# Sequence variants of a minibinder against PBS lyase

The target is PBS lyase from Streptomyces.

Target sequence: MSWFDTLLDGLFGDDEGSEAQRAWREHEEAEHERHQARSELREAEERYAAAVSRLLATDPVPVLREALDTGRHSLRALNLLRQVGADHPDLVRALLPELYGCCLSIGKPGIFGREVVRTLSRTTDLHDDLAPLVAATLRDEDEVTDVFAMRGLVMTLDDIGDTRLMDQWRRAALASTDPDVREIVEEYPPDEAPTTPREPDAPQ

Starting binder sequence: GYDLDDPEERKAYEAMKEAGMSRGMIQAAFEFSASLNGEDDDDDDDEEDEEKLMPNLPIFLKYLPRILARYKAAKA

In silico complex, binder last:
């Protein structure tokens, strides 16, 4: 009887001691799991970086173009370009038509697309690349009556600071048959003060 | 985003495209619908990306009735 009571105490112990021992074991298990998760994350990050390096060592333009153009995996392509675009301006420039298409929205593809384009614009004059794309958008009746496309476009042009394309956008928005598109113009007024010349203008 | 490998999302995408919605309008509808339904993705790695989306939510809500009207017409 006493021997059996001793065995039960050994199995179930002091409640406060047993709670502390149980809590300590849970802490040890949690710490082990946390360490293992950090190790697995580090390994996954290394695999990801290696995969990016392999992709960039190829010609990634066709694969990224397809991802951006079809909407399938477009956010993954945009996230890659957000990560590496500053170091690969020629890659970003080659994808400008598809990135421009992403920019014609106010959702994540538009936000991320404009971020990528804005980064490129810091080192590259994009006017000649964008002008034909903008002109095509502004003559497309479905686009000039699409409030989200027109907002996405004006946000893009405002980000890069292209006043000539902004003036084209403004004229097209004012002529739109959609009153909501015309209303956007009030948020993007032209500069009223004379611009300070940066250099003498050549004939345009 | 949206995933065209998902049959329901592909069906919705094609219906909106047939209704004449632009790619940008379709993308906005998919992106903002989760926020409008109160779906919670607090376990997701893209919390920073959702914060970048929220400033545009008022713009989307302003035009939401037009989106819904086009979508309803396409599903009819």
């Amino acid at each position: 009887m006493s021997w059996f009571d001793t065995l039960l105490d050994g199995l179930f112990g002091d409640d406060e001691g047993s709670e502390a021992q149980r809590a300590w074991r849970e802490h040890e298990e949690a710490e082990h799991e946390r360490h293992q998760a950090r190790s697995e994350l580090r390994e996954a990050e290394e695999r990801y970086a290696a995969a990016v390096s392999r992709l960039l060592a190829t010609d990634p333009v066709p694969v990224l173009r397809e991802a951006l153009d079809t909407g399938r995996h477009s956010l993954r392509a945009l996230n890659l370009l957000r990560q590496v675009g500053a170091d690969h301006p020629d890659l970003v420039r080659a994808l400008l038509p598809e990135l421009y298409g992403c920019c014609l929205s106010i959702g994540k593809p538009g936000i991320f697309g404009r971020e990528v384009v804005r980064t490129l614009s810091r080192t590259t004059d994009l006017h000649d690349d964008l002008a034909p794309l903008v002109a095509a958008t502004l003559r497309d009746e479905d686009e000039v009556t699409d409030v989200f496309a027109m907002r996405g476009l004006v946000m893009t042009l405002d980000d890069i600071g292209d006043t000539r394309l902004m003036d084209q956008w403004r004229r097209a928005a004012l002529a739109s048959t959609d009153p909501d598109v015309r209303e956007i113009v009030e948020e993007y007024p032209p500069d009223e003060a004379p611009t300070t010349p940066r250099e003498p203008d050549a004939p345009q | 985003g949206y995933d065209l490998d998902d049959p329901e999302e592909r069906k919705a995408y094609e219906a909106m495209k047939e209704a004449g919605m632009s790619r940008g309008m379709i993308q906005a509808a998919f992106e903002f619908s989760a926020s409008l339904n109160g779906e919670d993705d607090d376990d997701d790695d893209d919390e920073e990306d959702e914060e970048k989306l929220m400033p545009n939510l008022p713009i989307f809500l302003k035009y939401l009735p037009r989106i819904l009207a086009r979508y309803k017409a396409a599903k009819a």

All structures and binding effects described here are computed, and none is measured.

## 1. E50->D

Following E50->D, predicted binding is about the same, and the starting design remains the template (the best design so far). Binder E50 lies against target K108 and forms a salt bridge with it. Aspartate keeps the charge with a shorter reach, but the variant cannot be placed reliably, so the fate of the bridge is unknown.

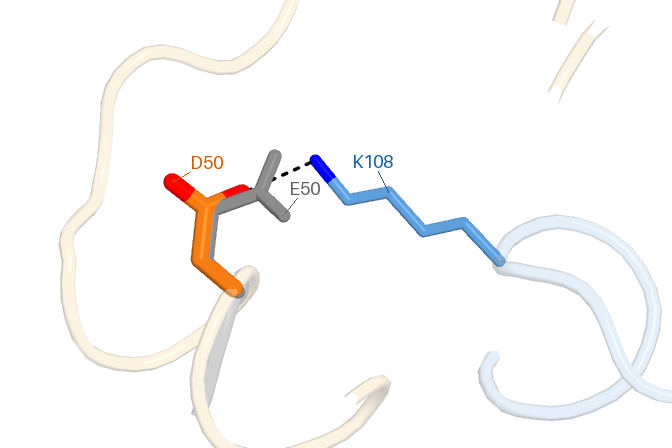
E50->D beside target K108, with the old side chain in gray, the new one in orange and target residues in blue. In every panel, a dashed line is a polar contact in that particular model; the text goes by what most predictions agree on, which may be fewer bonds.

## 2. K52->I + Y63->D

Introducing K52->I + Y63->D lowers predicted affinity, and the template is kept. In binder helix 3, K52 pairs with target E115 while lying near the like-charged target R82. Binder Y63 rests on target V147, F148 and D180 and hydrogen-bonds to R151. Aspartate would replace this ring with an acid beside D180, a plausible cost, although the variant's pose is uncertain and neither edit is isolated.

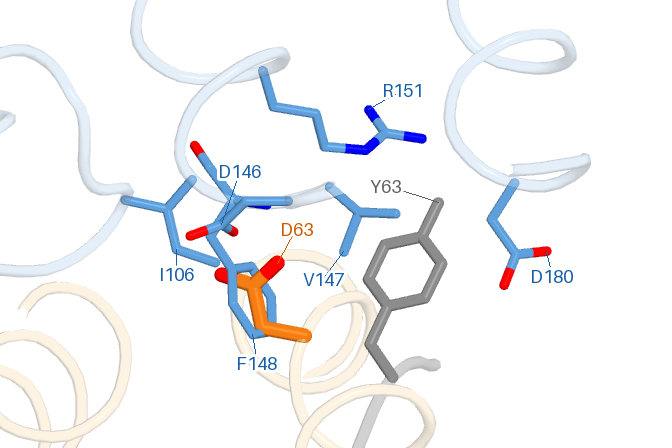
Y63->D laid onto the template's pose, near target V147, F148, R151 and D180.

## 3. M25->G + D45->S

Grafting M25->G + D45->S onto the template improves its modelled grip, and both edits are carried forward. In binder helix 2, M25 leans on target F148, whereas glycine only grazes D146 and F148. Binder loop residue D45 has no stable partner, but serine hydrogen-bonds to target K108, against which binder E50 stops packing. Either relief of crowding or the new bond could account for the gain.

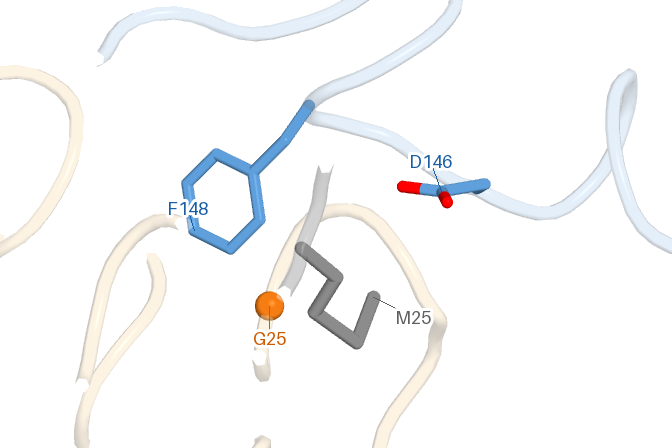
M25->G beside target D146 and F148.

## 4. P58->Q

P58->Q is predicted to be strongly beneficial and joins the template. Neither residue makes a lasting target contact. Proline lacks the backbone NH needed for helical hydrogen bonding, so replacing it may let binder helix 3 settle better. Elsewhere, binder E31, F32 and D40 gain contacts with target S105, G107 and L75, respectively. The bond from binder S45 to target K108 disappears, suggesting that it is dispensable.

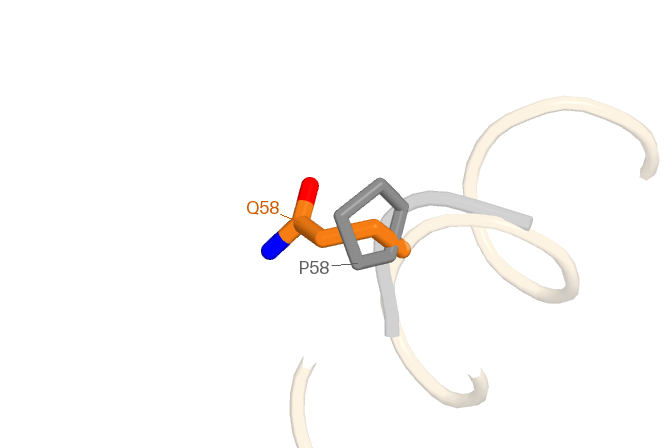
P58->Q, with no target residue close enough to be drawn.

## 5. D41->Y

For D41->Y, the computed verdict is detrimental, and the template stands. Binder loop residue D41 nestles against target H73, L75 and R76 and hydrogen-bonds to the backbone of the latter two. Tyrosine merely brushes target R72. A small carboxylate readily accepts backbone hydrogen bonds, and the bulky ring probably cannot occupy the same site.

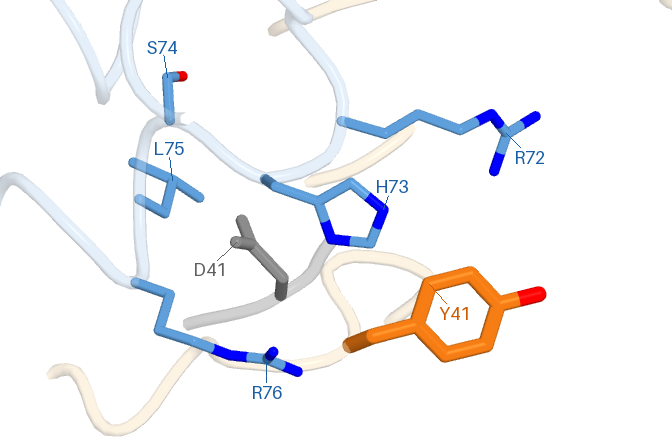
D41->Y near target R72, H73, L75 and R76.

## 6. S22->F + D41->V

Carrying S22->F + D41->V, the binder is expected to attach far less firmly, and neither edit is retained. Binder loop residue S22 hydrogen-bonds to target D146, while binder D41 holds the target backbone at L75 and R76. Neither hydrophobic replacement keeps a stable contact. Losing two polar attachments plausibly explains the large drop, but their shares cannot be separated.

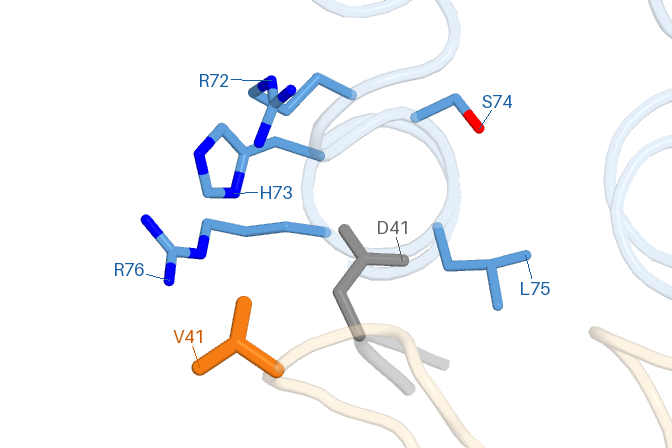
D41->V near target R72, H73, L75 and R76.

## 7. E9->N + Y63->E

Following E9->N + Y63->E, the complex shows impaired predicted binding, leaving the template unchanged. Position 9, in binder helix 1, engages the target in neither form. Binder E63 still touches target F148, but loses the tyrosine's contacts with V147 and R151 and brings a negative charge near D180. As in variant 2, an acid appears ill suited to this site, although it again arrives with a second edit.

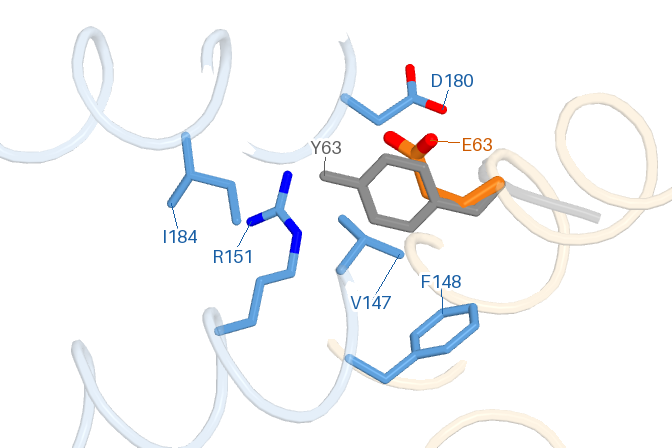
Y63->E among target V147, F148, R151 and D180.

## 8. G25->M

Introducing G25->M sharply lowers predicted affinity, so glycine stays. The restored methionine again meets target F148, but binder A28 leaves target I106, and binder D41 loses contacts with target H73 and L75. This reversal isolates position 25 and suggests that a large side chain here shifts the binder at the expense of other contacts.

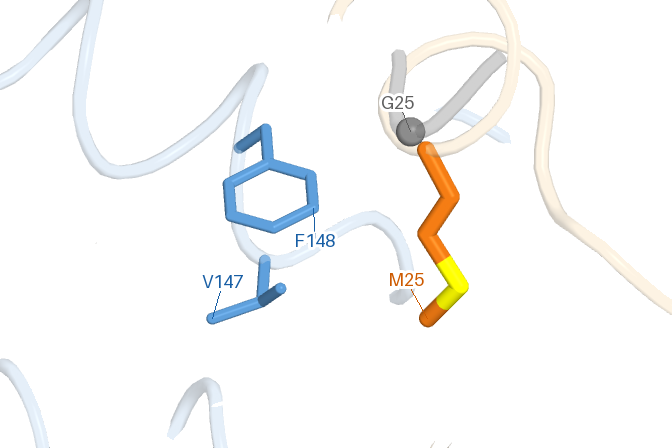
G25->M beside target V147 and F148.

## 9. F60->I

Grafting F60->I onto the template greatly loosens its modelled grip, and the edit is dropped. F60, in binder helix 3, sits against target F148. No dependable pose emerges for the variant, but a shorter, branched side chain presumably cannot reproduce the contact between two aromatic rings.

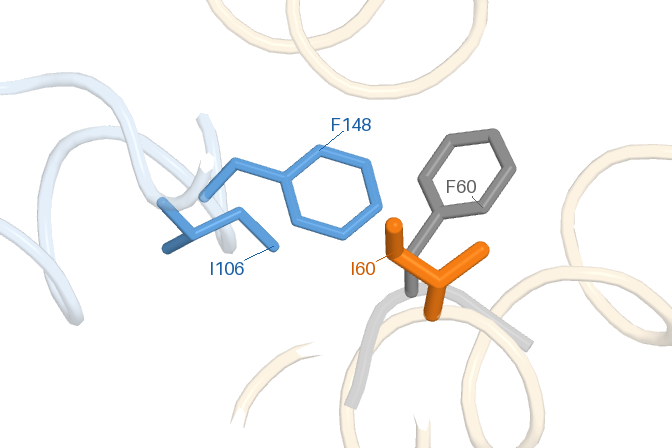
F60->I near target I106 and F148.

## 10. A19->I + P55->R

Applied together, A19->I + P55->R are predicted to be beneficial, and the variant becomes the template. Neither binder position, in helices 1 and 3 respectively, holds the target before or after. Binder D44 gains contact with target N79, while binder D41 releases target H73 and L75 but stays on R76. The contacts do not clearly explain the gain. Removing another helical proline may help, as may internal packing by isoleucine.

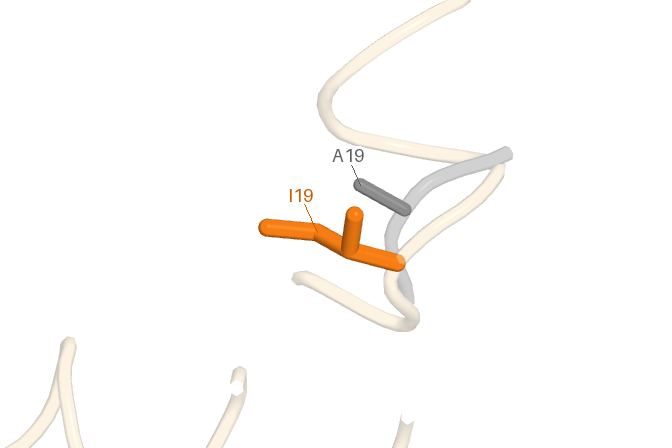
A19->I, with no target residue near enough to be shown.

## 11. G25->A + K62->V

The G25->A + K62->V variant is computed to be strongly detrimental and is not adopted. In the template, binder G25 skims target D146 and F148, and binder K62, in helix 3, lies near the like-charged target R151. The variant's placement is unresolved. Alanine may crowd the close approach at position 25, and valine may weaken the helix or remove a useful charge.

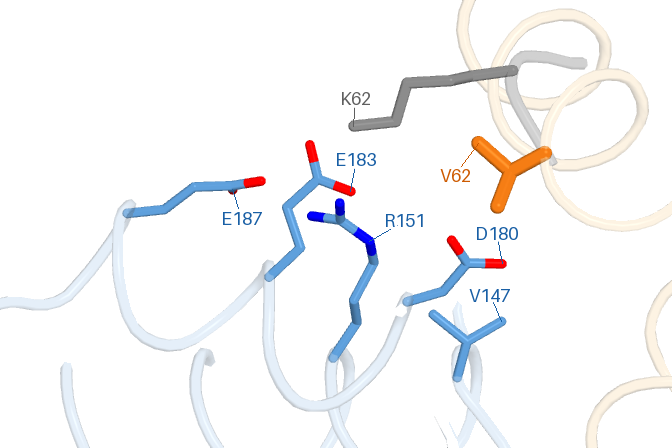
K62->V near target R151, D180, E183 and E187.

## 12. K62->M

With K62->M alone, the binder is expected to attach much less firmly, so lysine is retained. Removing a positive charge near target R151 might seem helpful, but binder K62 also neighbors target acids and pairs with E183 in the starting design. That attraction may outweigh the repulsion, which would also fit variant 11, though there is no reliable pose to confirm it.

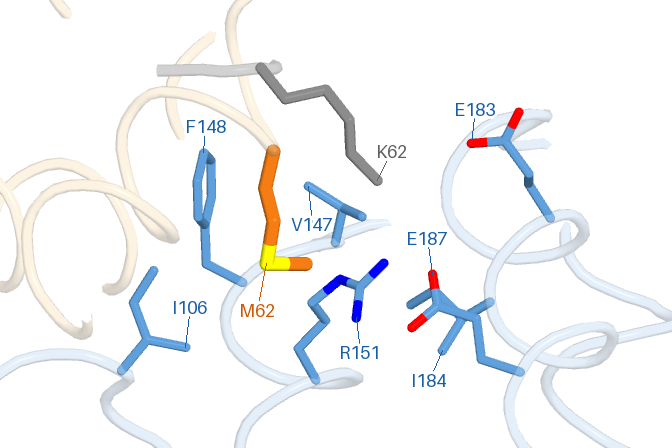
K62->M laid onto the template's pose, near target R151, E183 and E187.

## 13. R23->E

Following R23->E, predicted binding is essentially unchanged, and the template keeps arginine. R23, in binder helix 2, forms a salt bridge with target E143, whereas glutamate makes only glancing contact with target D146. Tolerance of this charge reversal suggests that the bridge contributes little, as is common for ion pairs exposed to water.

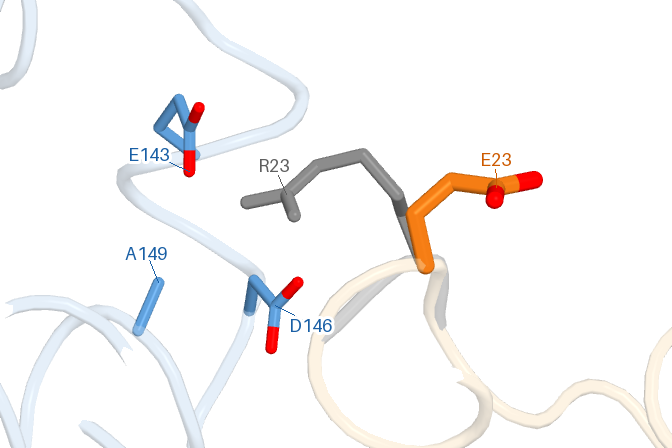
R23->E near target E143, D146 and A149.

## 14. K52->V + N56->L

Introducing K52->V + N56->L greatly lowers predicted affinity, and both edits are discarded. Binder position 52 touches target I111 as either residue. One helical turn along, binder N56 hydrogen-bonds to the backbone of target I106. Leucine contacts target I106, I111 and M155 but cannot make that bond, and binder D42 also loses its bond to target N79. Added hydrophobic contact seems not to repay these polar losses, although removing the lysine may contribute.

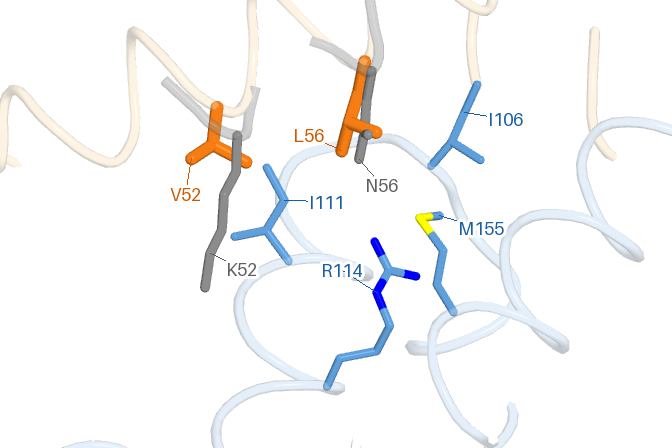
K52->V + N56->L among target I106, I111, R114 and M155.

## 15. A28->M + F32->I

Grafting A28->M + F32->I onto the template loosens its predicted grip, and neither edit is kept. In binder helix 2, A28 touches target I106, and methionine reaches G107 as well. Binder F32 covers both of these target residues, whereas isoleucine holds neither. Binder I67 also leaves target F148. Loss of the ring, added bulk at position 28, or both may be responsible.

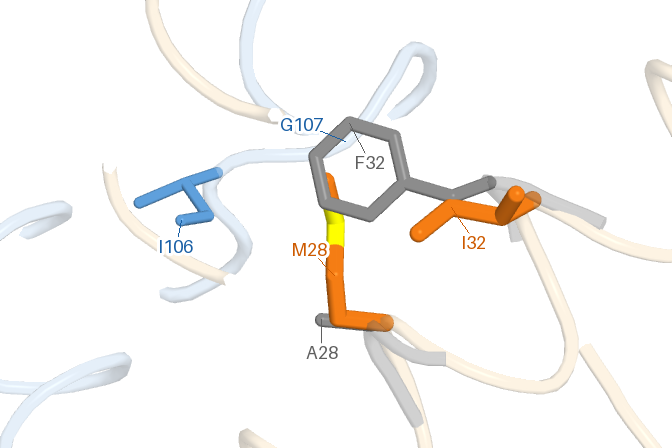
A28->M + F32->I beside target I106 and G107.

## Final design and target preferences

The best design overall is variant 10, which carries A19->I + M25->G + D45->S + P55->R + P58->Q and is predicted to bind far better than the starting design.

Final binder sequence: GYDLDDPEERKAYEAMKEIGMSRGGIQAAFEFSASLNGEDDDDDSDEEDEEKLMRNLQIFLKYLPRILARYKAAKA

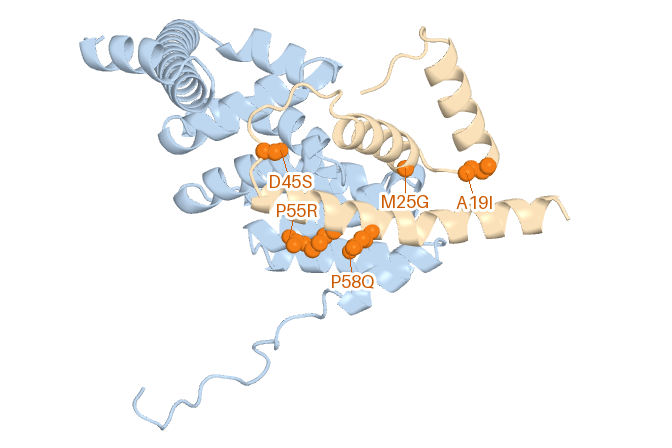
The final complex, with the target in pale blue, the binder in pale orange and side chains that differ from the start as orange spheres.

The predictions favor aromatic residues at binder positions 60 and 63 against target F148, with glycine at position 25 leaving room nearby. Around target I106, they favor a small residue at binder position 28, an aromatic one at 32 and a hydrogen-bonding amide at 56. The evidence for these three and for position 63 comes from paired edits.

Polar contacts complete the modelled interface. The binder's acidic loop meets target R76, N79 and K108, with aspartate preferred at position 41, and binder S22 bonds to target D146. Binder R66 and R70, which are untested, pair with target D180, and lysine is favored at nearby position 62 despite the proximity of target R151. Binder positions 23 and 50 tolerate the edits tried.

The predictions also favor a helix 3 without proline, most clearly at position 58, even though that residue has no direct hold on the target. They disfavor bulk at binder position 25, acids at 63, loss of the ring at 60, and hydrophobic replacements at 41, 62 and probably 56.